# Mutating an antibody Fv against dihydroneopterin aldolase

The target was 7,8-dihydroneopterin aldolase, a folate-pathway enzyme, from Sulfurivirga. Its site lay mainly along two helices and their adjoining loops, mixing charged and nonpolar side chains.

Target sequence: MQAQTPMDRIFIEQLEVKCIIGILPWEKQVPQPLRFDIELLLPLRAAGEENDLSKTVDYAEVAQRIESLLSTPHELIETVAEKVCHALLSTYPAVQQVHLRVHKPAAVQAARSVGVEIWRGR

Starting Fv: VH: EVQLVESGGGVVQPGRSLRLSCAASEFTKDNYSEHWVRQAPGKGLEWVALIRDHSGEKYYADSVKGRFTISRDNSKNTLYLQMNSLRAEDTAVYYCARYGFTLGVISYYFDVWGQGTTVTVSS VL: EIVMTQSPAFMSATPGDKVNISCKASQDIIEFLNWYQQKPGEAAIFIIQEAEILLPGISPRFSGSGYGTDFTLTINNIESEDAAYYFCLQNLIHQKTFGGGTKVEIK

This is the structural model for those sequences.
């Protein structure tokens, strides 16, 4: 039954970033919100038992990384999702998997939100 | 505006130790990391170490791992670099720098450098 | 460790020239490349964030481009005050690495 135990994770819910996103002409001129649900799967026992911040992940830095990636225009949220996962896995070697949902709430007026959900790992 | 002043440099023999200090003129509430960067005579810049301001996470260049320790005394707003087992190749001007950001203002990091302190390791 | 290779190591320019400096990373660093300027006897100053973002107070004659492994700093209409060493820095992983530097001289 060992394979059934979920791995520990750090999470950030609904991180909002205003950015230029989309293929439509108006989208290239007007910032829209994207919202990110992020889970970083890594062992957290040592950080917790030792009160050792160096054995976990600085989630303020994670948020800044995402904000900075979106300071340039993007067309596809799929591209944003791939870049975010790539950056986080590269920056934080202890992270084994990133689970990411990218929400584009303004994309379809009749929908509460649309988006992509991906998992990337080593 | 924050000003950074390094001290503690000098001439030492190989195998000895030095401790560098970097005093900051004021606090900031922004998220930042503090860095040591060095420049050997006639050479380019080499990043040495960083410490995250609030979390205390530390990172080192491979060339100094196990020999150098970065630390901070928050009560004195002072950054330290303890340099042990010094080698001739550690000879350089050592700069401290702050590199920071404010969440929700995504346009840029900020960066402040000191004037440097000189370390010479020679027999 | 991510190795940063900068070229040329040295160049000479005339006022008004357009100058390009190349920086190449040993692996994909996305857009996490910064540019610094260092004048002789001074500490470096931060000029370009994340390949393309010009920092406040830096002349709009400076611009940056690139993605992945290949990056360029461009100085348009170069002036005598731009004589300096220019360095790239990878900022993807916490263990930072500088390029070897480019000395720019103005005739």
């Amino acid at each position: 039954m060992q394979a059934q135990t979920p791995m520990d994770r750090i999470f950030i819910e609904q991180l909002e970033v205003k950015c230029i996103i989309g293929i439509l002409p108006w989208e290239k001129q007007v910032p829209q919100p994207l919202r990110f649900d992020i889970e970083l799967l890594l062992p957290l026992r040592a950080a917790g038992e030792e009160n050792d911040l160096s054995k976990t992940v600085d989630y303020a830095e994670v948020a800044q990384r995402i904000e900075s990636l979106l300071s340039t225009p993007h067309e596809l949220i799929e591209t944003v999702a791939e870049k975010v996962c790539h950056a986080l896995l590269s920056t934080y070697p202890a992270v084994q998997q990133v689970h990411l949902r990218v929400h584009k709430p303004a994309a379809v007026q009749a929908a509460r939100s649309v988006g992509v959900e991906i998992w990337r790992g080593r | 505006e924050v000003q950074l002043v390094e001290s503690g440099g000098g001439v030492v023999q190989p195998g000895r130790s030095l401790r560098l200090s970097c005093a900051a003129s004021e606090f900031t509430k922004d998220n930042y990391s503090e860095h040591w960067v060095r420049q050997a005579p006639g050479k380019g810049l080499e990043w040495v170490a960083l410490i995250r301001d609030h979390s205390g996470e530390k990172y080192y260049a491979d060339s100094v791992k196990g020999r150098f320790t970065i630390s901070r005394d928050n009560s004195k707003n002072t950054l330290y670099l303890q340099m042990n087992s010094l080698r001739a190749e550690d000879t350089a001007v050592y700069y401290c720098a702050r590199y920071g950001f404010t969440l929700g203002v995504i346009s840029y990091y900020f960066d402040v450098w000191g004037q440097g302190t000189t370390v010479t390791v020679s027999s | 460790e991510i190795v940063m290779t900068q070229s040329p190591a040295f160049m000479s320019a005339t006022p008004g020239d357009k100058v390009n400096i190349s920086c190449k990373a040993s692996q994909d660093i996305i857009e996490f490349l910064n540019w610094y300027q260092q004048k002789p006897g001074e500490a470096a100053i931060f000029i370009i964030q994340e390949a393309e973002i010009l920092l406040p107070g830096i002349s709009p004659r400076f611009s940056g481009s690139g993605y992945g492994t290949d990056f360029t700093l461009t100085i348009n209409n170069i002036e005598s005050e731009d004589a300096a060493y220019y360095f790239c820095l990878q900022n993807l992983i916490h263990q930072k690495t500088f390029g070897g530097g480019t000395k720019v001289e103005i005739k």

Every structure and binding outcome here came from computation, not experiment. HC and LC mark the binder's heavy and light chains, each numbered sequentially; unmarked residues belong to the target.

## 1. LC I30->Y and LC I53->Y

LC I30 rested against H86 and A87, and LC I53 against S71. Together the tyrosines were expected to help, and this variant became the incumbent, the best design so far. In a shifted pose, LC Y30 kept H86 while LC Y53 reached T72 and P73. Aromatic rings may suit histidine and proline neighbours, though neither mutation was isolated.

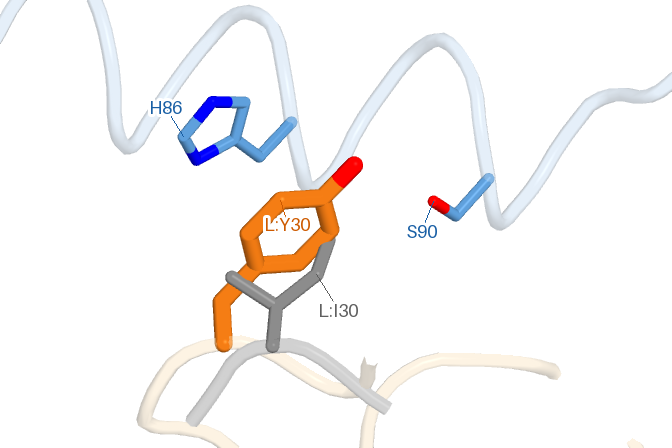
LC I30->Y near target H86 and S90, with the old binder overlaid on the new pose (old side chain gray, new orange, target blue). Each close-up shows one of several predicted models, with close polar atoms joined by dashes; the text counts only contacts that most of the models share.

## 2. HC E57->N

HC E57 lay against S54. The mutation was expected to help and was carried forward. Asparagine only grazed L53 and S54, while HC Y99 gained S68. Shedding a negative charge near acidic D58 and E61 was a plausible reason.

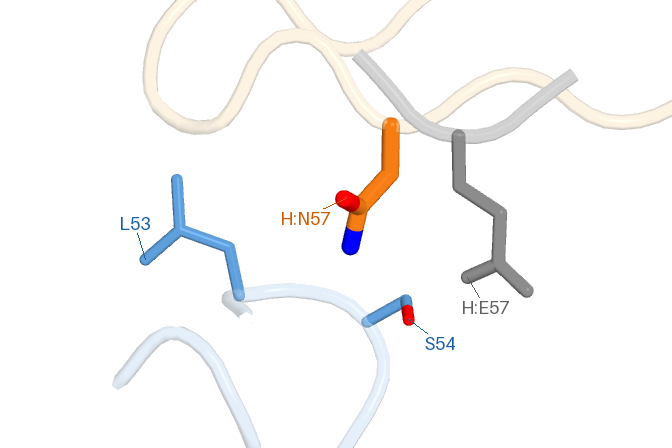
HC E57->N beside target L53 and S54.

## 3. HC H54->R and HC S107->I

HC H54 hydrogen-bonded to D58 and touched A60; HC S107 skimmed S68 and S71. This pair was expected to hurt badly, so the incumbent stayed. Arginine formed a salt bridge with D58 and isoleucine met S71, but other contacts with D58, S68 and Y92 disappeared, perhaps outweighing those gains.

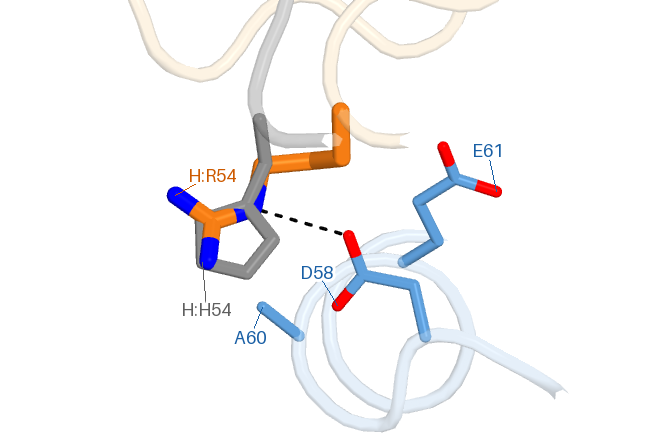
HC H54->R with target D58, A60 and E61.

## 4. HC I106->G and HC F110->M

HC I106 touched S71, whereas HC F110 had no lasting target partner. Expected to hurt, the variant was dropped. Neither replacement engaged the target steadily, and the pose moved. A flexible glycine or altered internal packing may have unsettled CDR-H3.

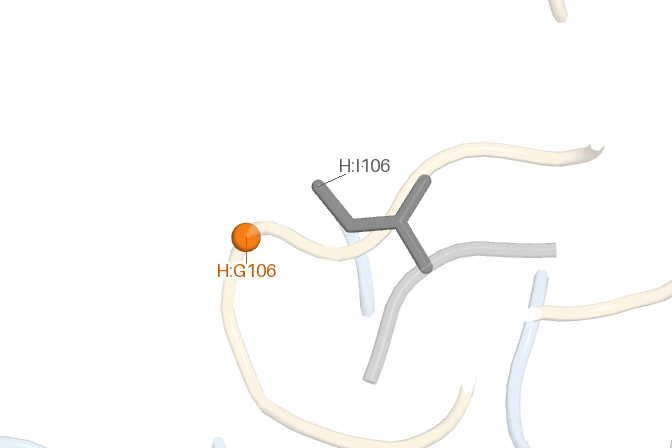
HC I106->G, with the old binder overlaid on the new pose and no target residue close enough to draw.

## 5. LC Y30->V and LC Y53->N

LC Y30 contacted H86; LC Y53 covered T72 and P73, hydrogen-bonding to the latter's backbone. Replacing both was expected to hurt severely. No reliable pose emerged, so contacts could not explain the result.

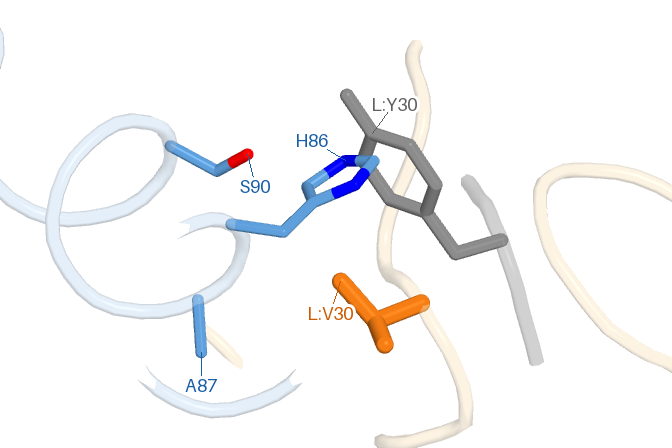
LC Y30->V near target H86, A87 and S90.

## 6. LC I93->T

LC I93 leaned on S90. Threonine was expected to hurt, and isoleucine remained. The S90 contact survived, while HC Y108 gained S71 and HC Y99 lost S68, an exchange that offered no clear explanation.

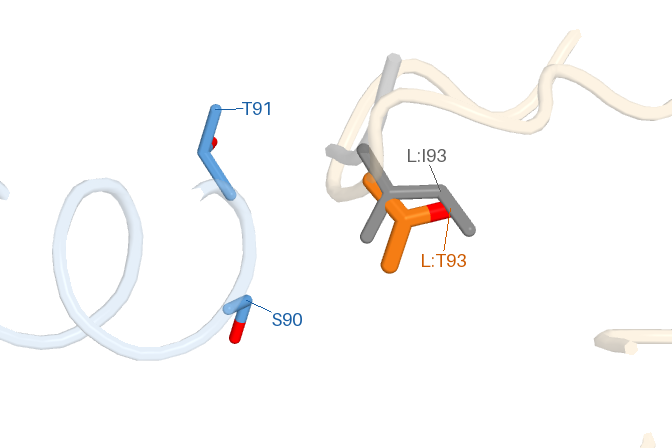
LC I93->T beside target S90 and T91.

## 7. HC R52->Y and HC H54->R

HC R52 formed a salt bridge with E61, while HC H54 engaged D58 and A60. The combination was expected to help and became the incumbent. HC Y52 lay against E61, and HC R54 stretched along A60 and Q64 to pair with E67. HC N57 also gained a hydrogen bond to D58. In variant 3 the same arginine had paired with D58, so its value probably depended on the surrounding residues.

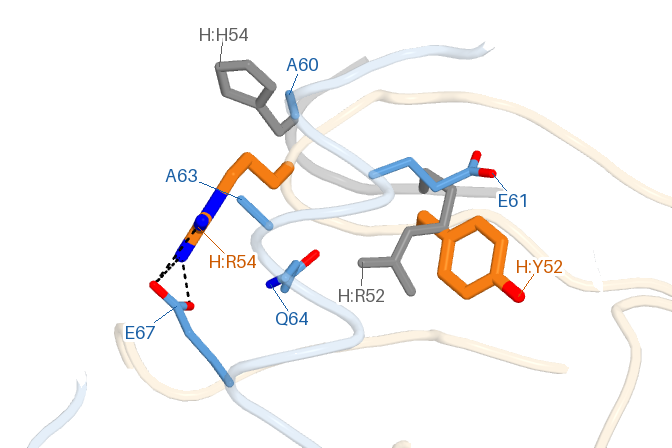
HC R52->Y and HC H54->R near target A60, E61, Q64 and E67, with the old binder overlaid on the new pose.

## 8. LC F32->E

LC F32 nestled among L69, K83 and A87. Glutamate was expected to hurt greatly and was rejected. It formed a salt bridge with K83, but lost A87 as the pose shifted. Burying a charge beside L69 probably cost more than the bridge repaid.

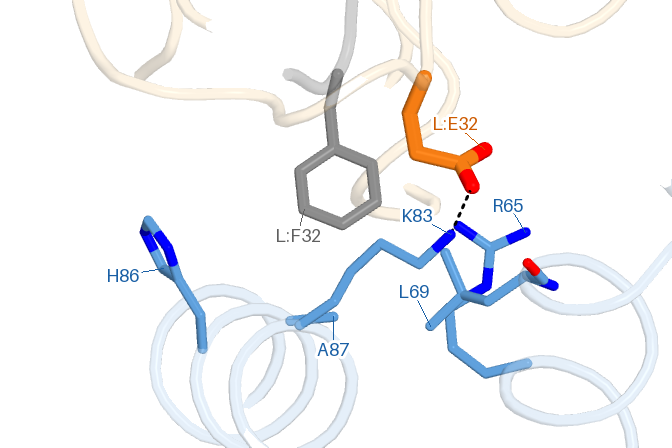
LC F32->E among target L69, K83 and A87.

## 9. HC R54->H and HC S55->N

HC R54 spanned A60, Q64 and E67; HC S55 hydrogen-bonded to E61. The incumbent held, as these mutations were expected to hurt substantially. Histidine kept only A60, asparagine bonded to D58 and E61, and HC Y32 lost Q64, R65 and S68. The added hydrogen bond apparently could not offset the losses along the helix.

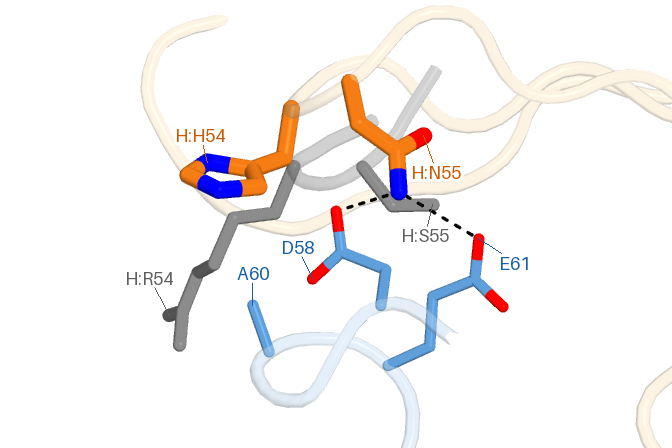
HC R54->H and HC S55->N near target D58, A60 and E61, with the old binder overlaid on the new pose.

## 10. HC R54->F

Here HC R54, the partner of A60, Q64 and E67, changed alone. Phenylalanine was expected to hurt and was not kept. It touched only A60, suggesting that arginine's reach and positive charge mattered.

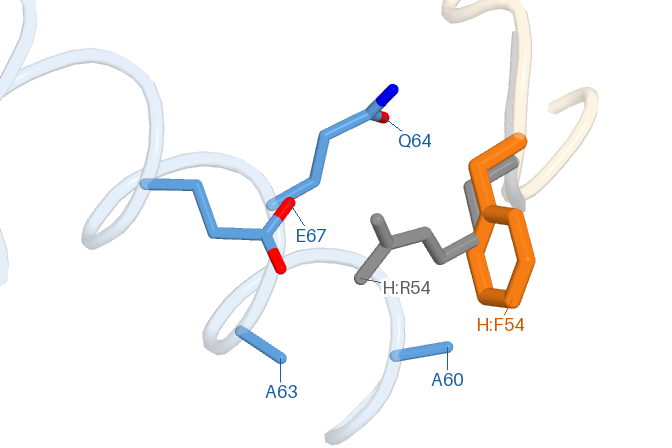
HC R54->F with target A60, Q64 and E67.

## 11. HC F101->I and LC F32->L

HC F101 lay across E67, S68 and S71, and LC F32 across L69, K83 and A87. The variant was expected to hurt heavily and was discarded. In the altered pose, isoleucine met Q64 and leucine retained only L69. The smaller side chains may have filled the interface less well.

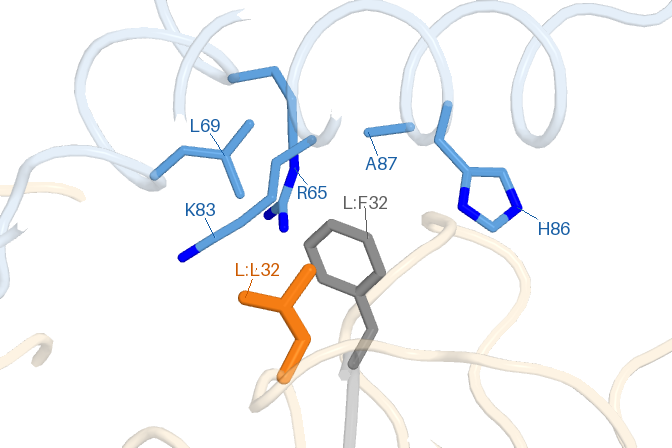
LC F32->L among target L69, K83 and A87.

## 12. HC F101->N

This mutation removed only the ring covering E67, S68 and S71. It was expected to make little difference, leaving the incumbent in place. Asparagine found no stable target partner, so the ring's contacts seemed dispensable. That cast suspicion on LC F32->L in variant 11, without proving it responsible.

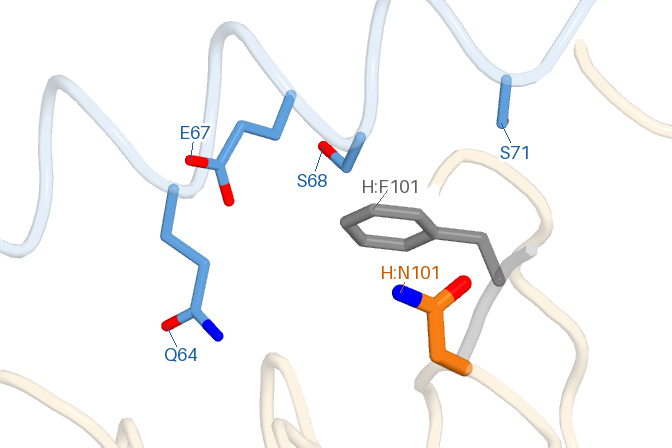
HC F101->N near target Q64, E67, S68 and S71.

## 13. HC F101->Y and LC Y30->V

HC F101 touched E67, S68 and S71, while LC Y30 met H86. Expected to hurt sharply, the pair was set aside. Tyrosine merely brushed E67, and valine contacted H86 and A87. Both variants carrying LC V30 fared poorly, hinting that the ring there mattered, but valine was never tested alone.

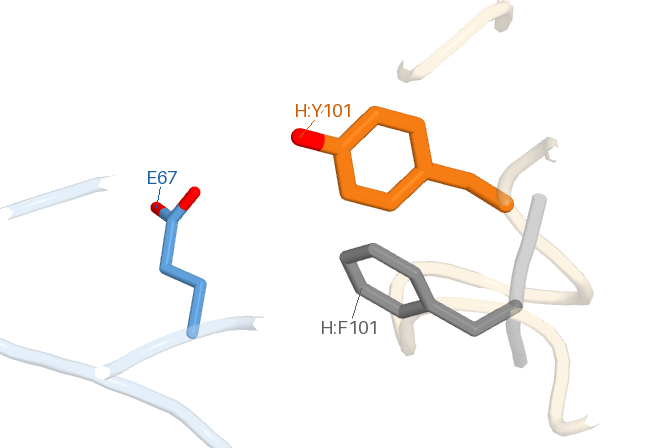
HC F101->Y beside target E67, with the old binder overlaid on the new pose.

## 14. LC Y53->E

LC Y53 sat against T72 and P73. This single mutation was expected to hurt a great deal, so tyrosine stayed. Glutamate hydrogen-bonded to T72 and paired with K83, but lost P73, and the shifted pose brought LC K96 near the similarly charged R65. Ring packing appeared more valuable here than another salt bridge.

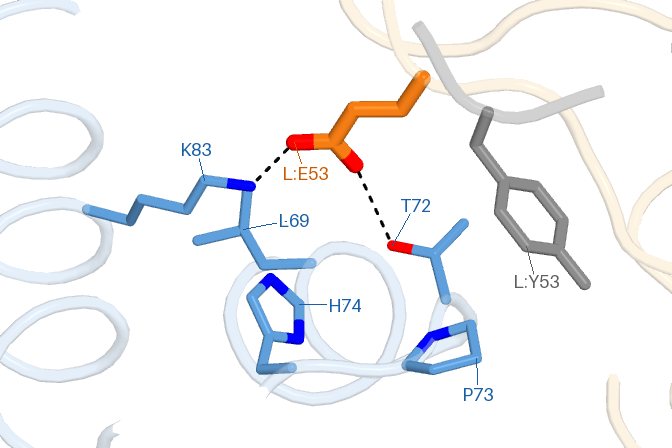
LC Y53->E with target T72, P73 and K83.

## 15. HC Y52->S and HC N57->R

HC Y52 rested on E61, and HC N57 hydrogen-bonded to D58 and E61. These mutations were expected to hurt markedly. The binder could not be placed with confidence, leaving the cause unresolved.

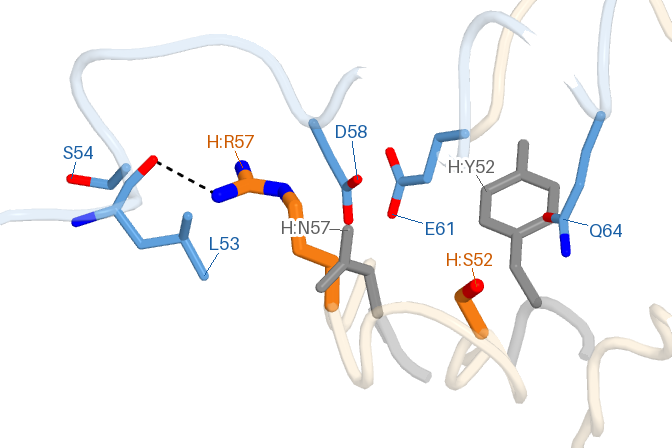
HC Y52->S and HC N57->R near target S54, D58 and E61.

## What the target favored

Variant 7 was the best overall, predicted to be far better than the start. It carried LC I30->Y, LC I53->Y, HC E57->N, HC R52->Y and HC H54->R.

Final Fv: VH: EVQLVESGGGVVQPGRSLRLSCAASEFTKDNYSEHWVRQAPGKGLEWVALIYDRSGNKYYADSVKGRFTISRDNSKNTLYLQMNSLRAEDTAVYYCARYGFTLGVISYYFDVWGQGTTVTVSS VL: EIVMTQSPAFMSATPGDKVNISCKASQDIYEFLNWYQQKPGEAAIFIIQEAEYLLPGISPRFSGSGYGTDFTLTINNIESEDAAYYFCLQNLIHQKTFGGGTKVEIK

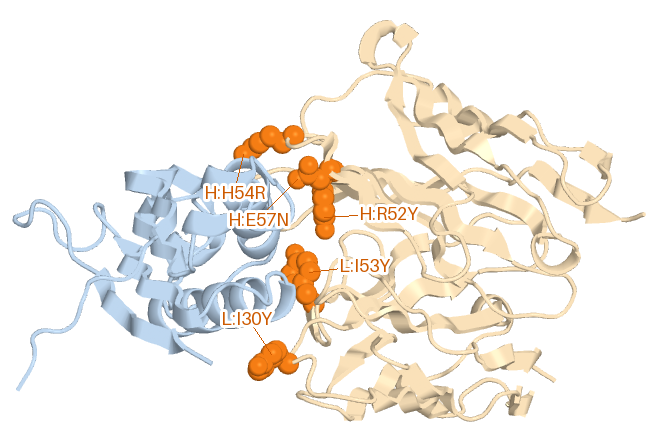
The final complex, with the target pale blue, the binder pale orange and mutated side chains as orange spheres.

On the light chain, the predictions favored aromatic rings: LC F32 against L69, K83 and A87, LC Y53 over T72 and P73, and, less certainly, LC Y30 at H86. They preferred LC I93 to threonine beside S90.

On the heavy chain, they favored a long cation, HC R54, reaching E67, alongside neutral polar residues, HC Y52 and HC N57, around the acidic D58 and E61. HC F101 tolerated replacement by asparagine.

The predictions argued against an acid at HC position 57, and against shrinking HC I106 and HC F110 together. Most clearly, they disfavored trading LC F32 or LC Y53 for glutamate, even when that bought a salt bridge to K83.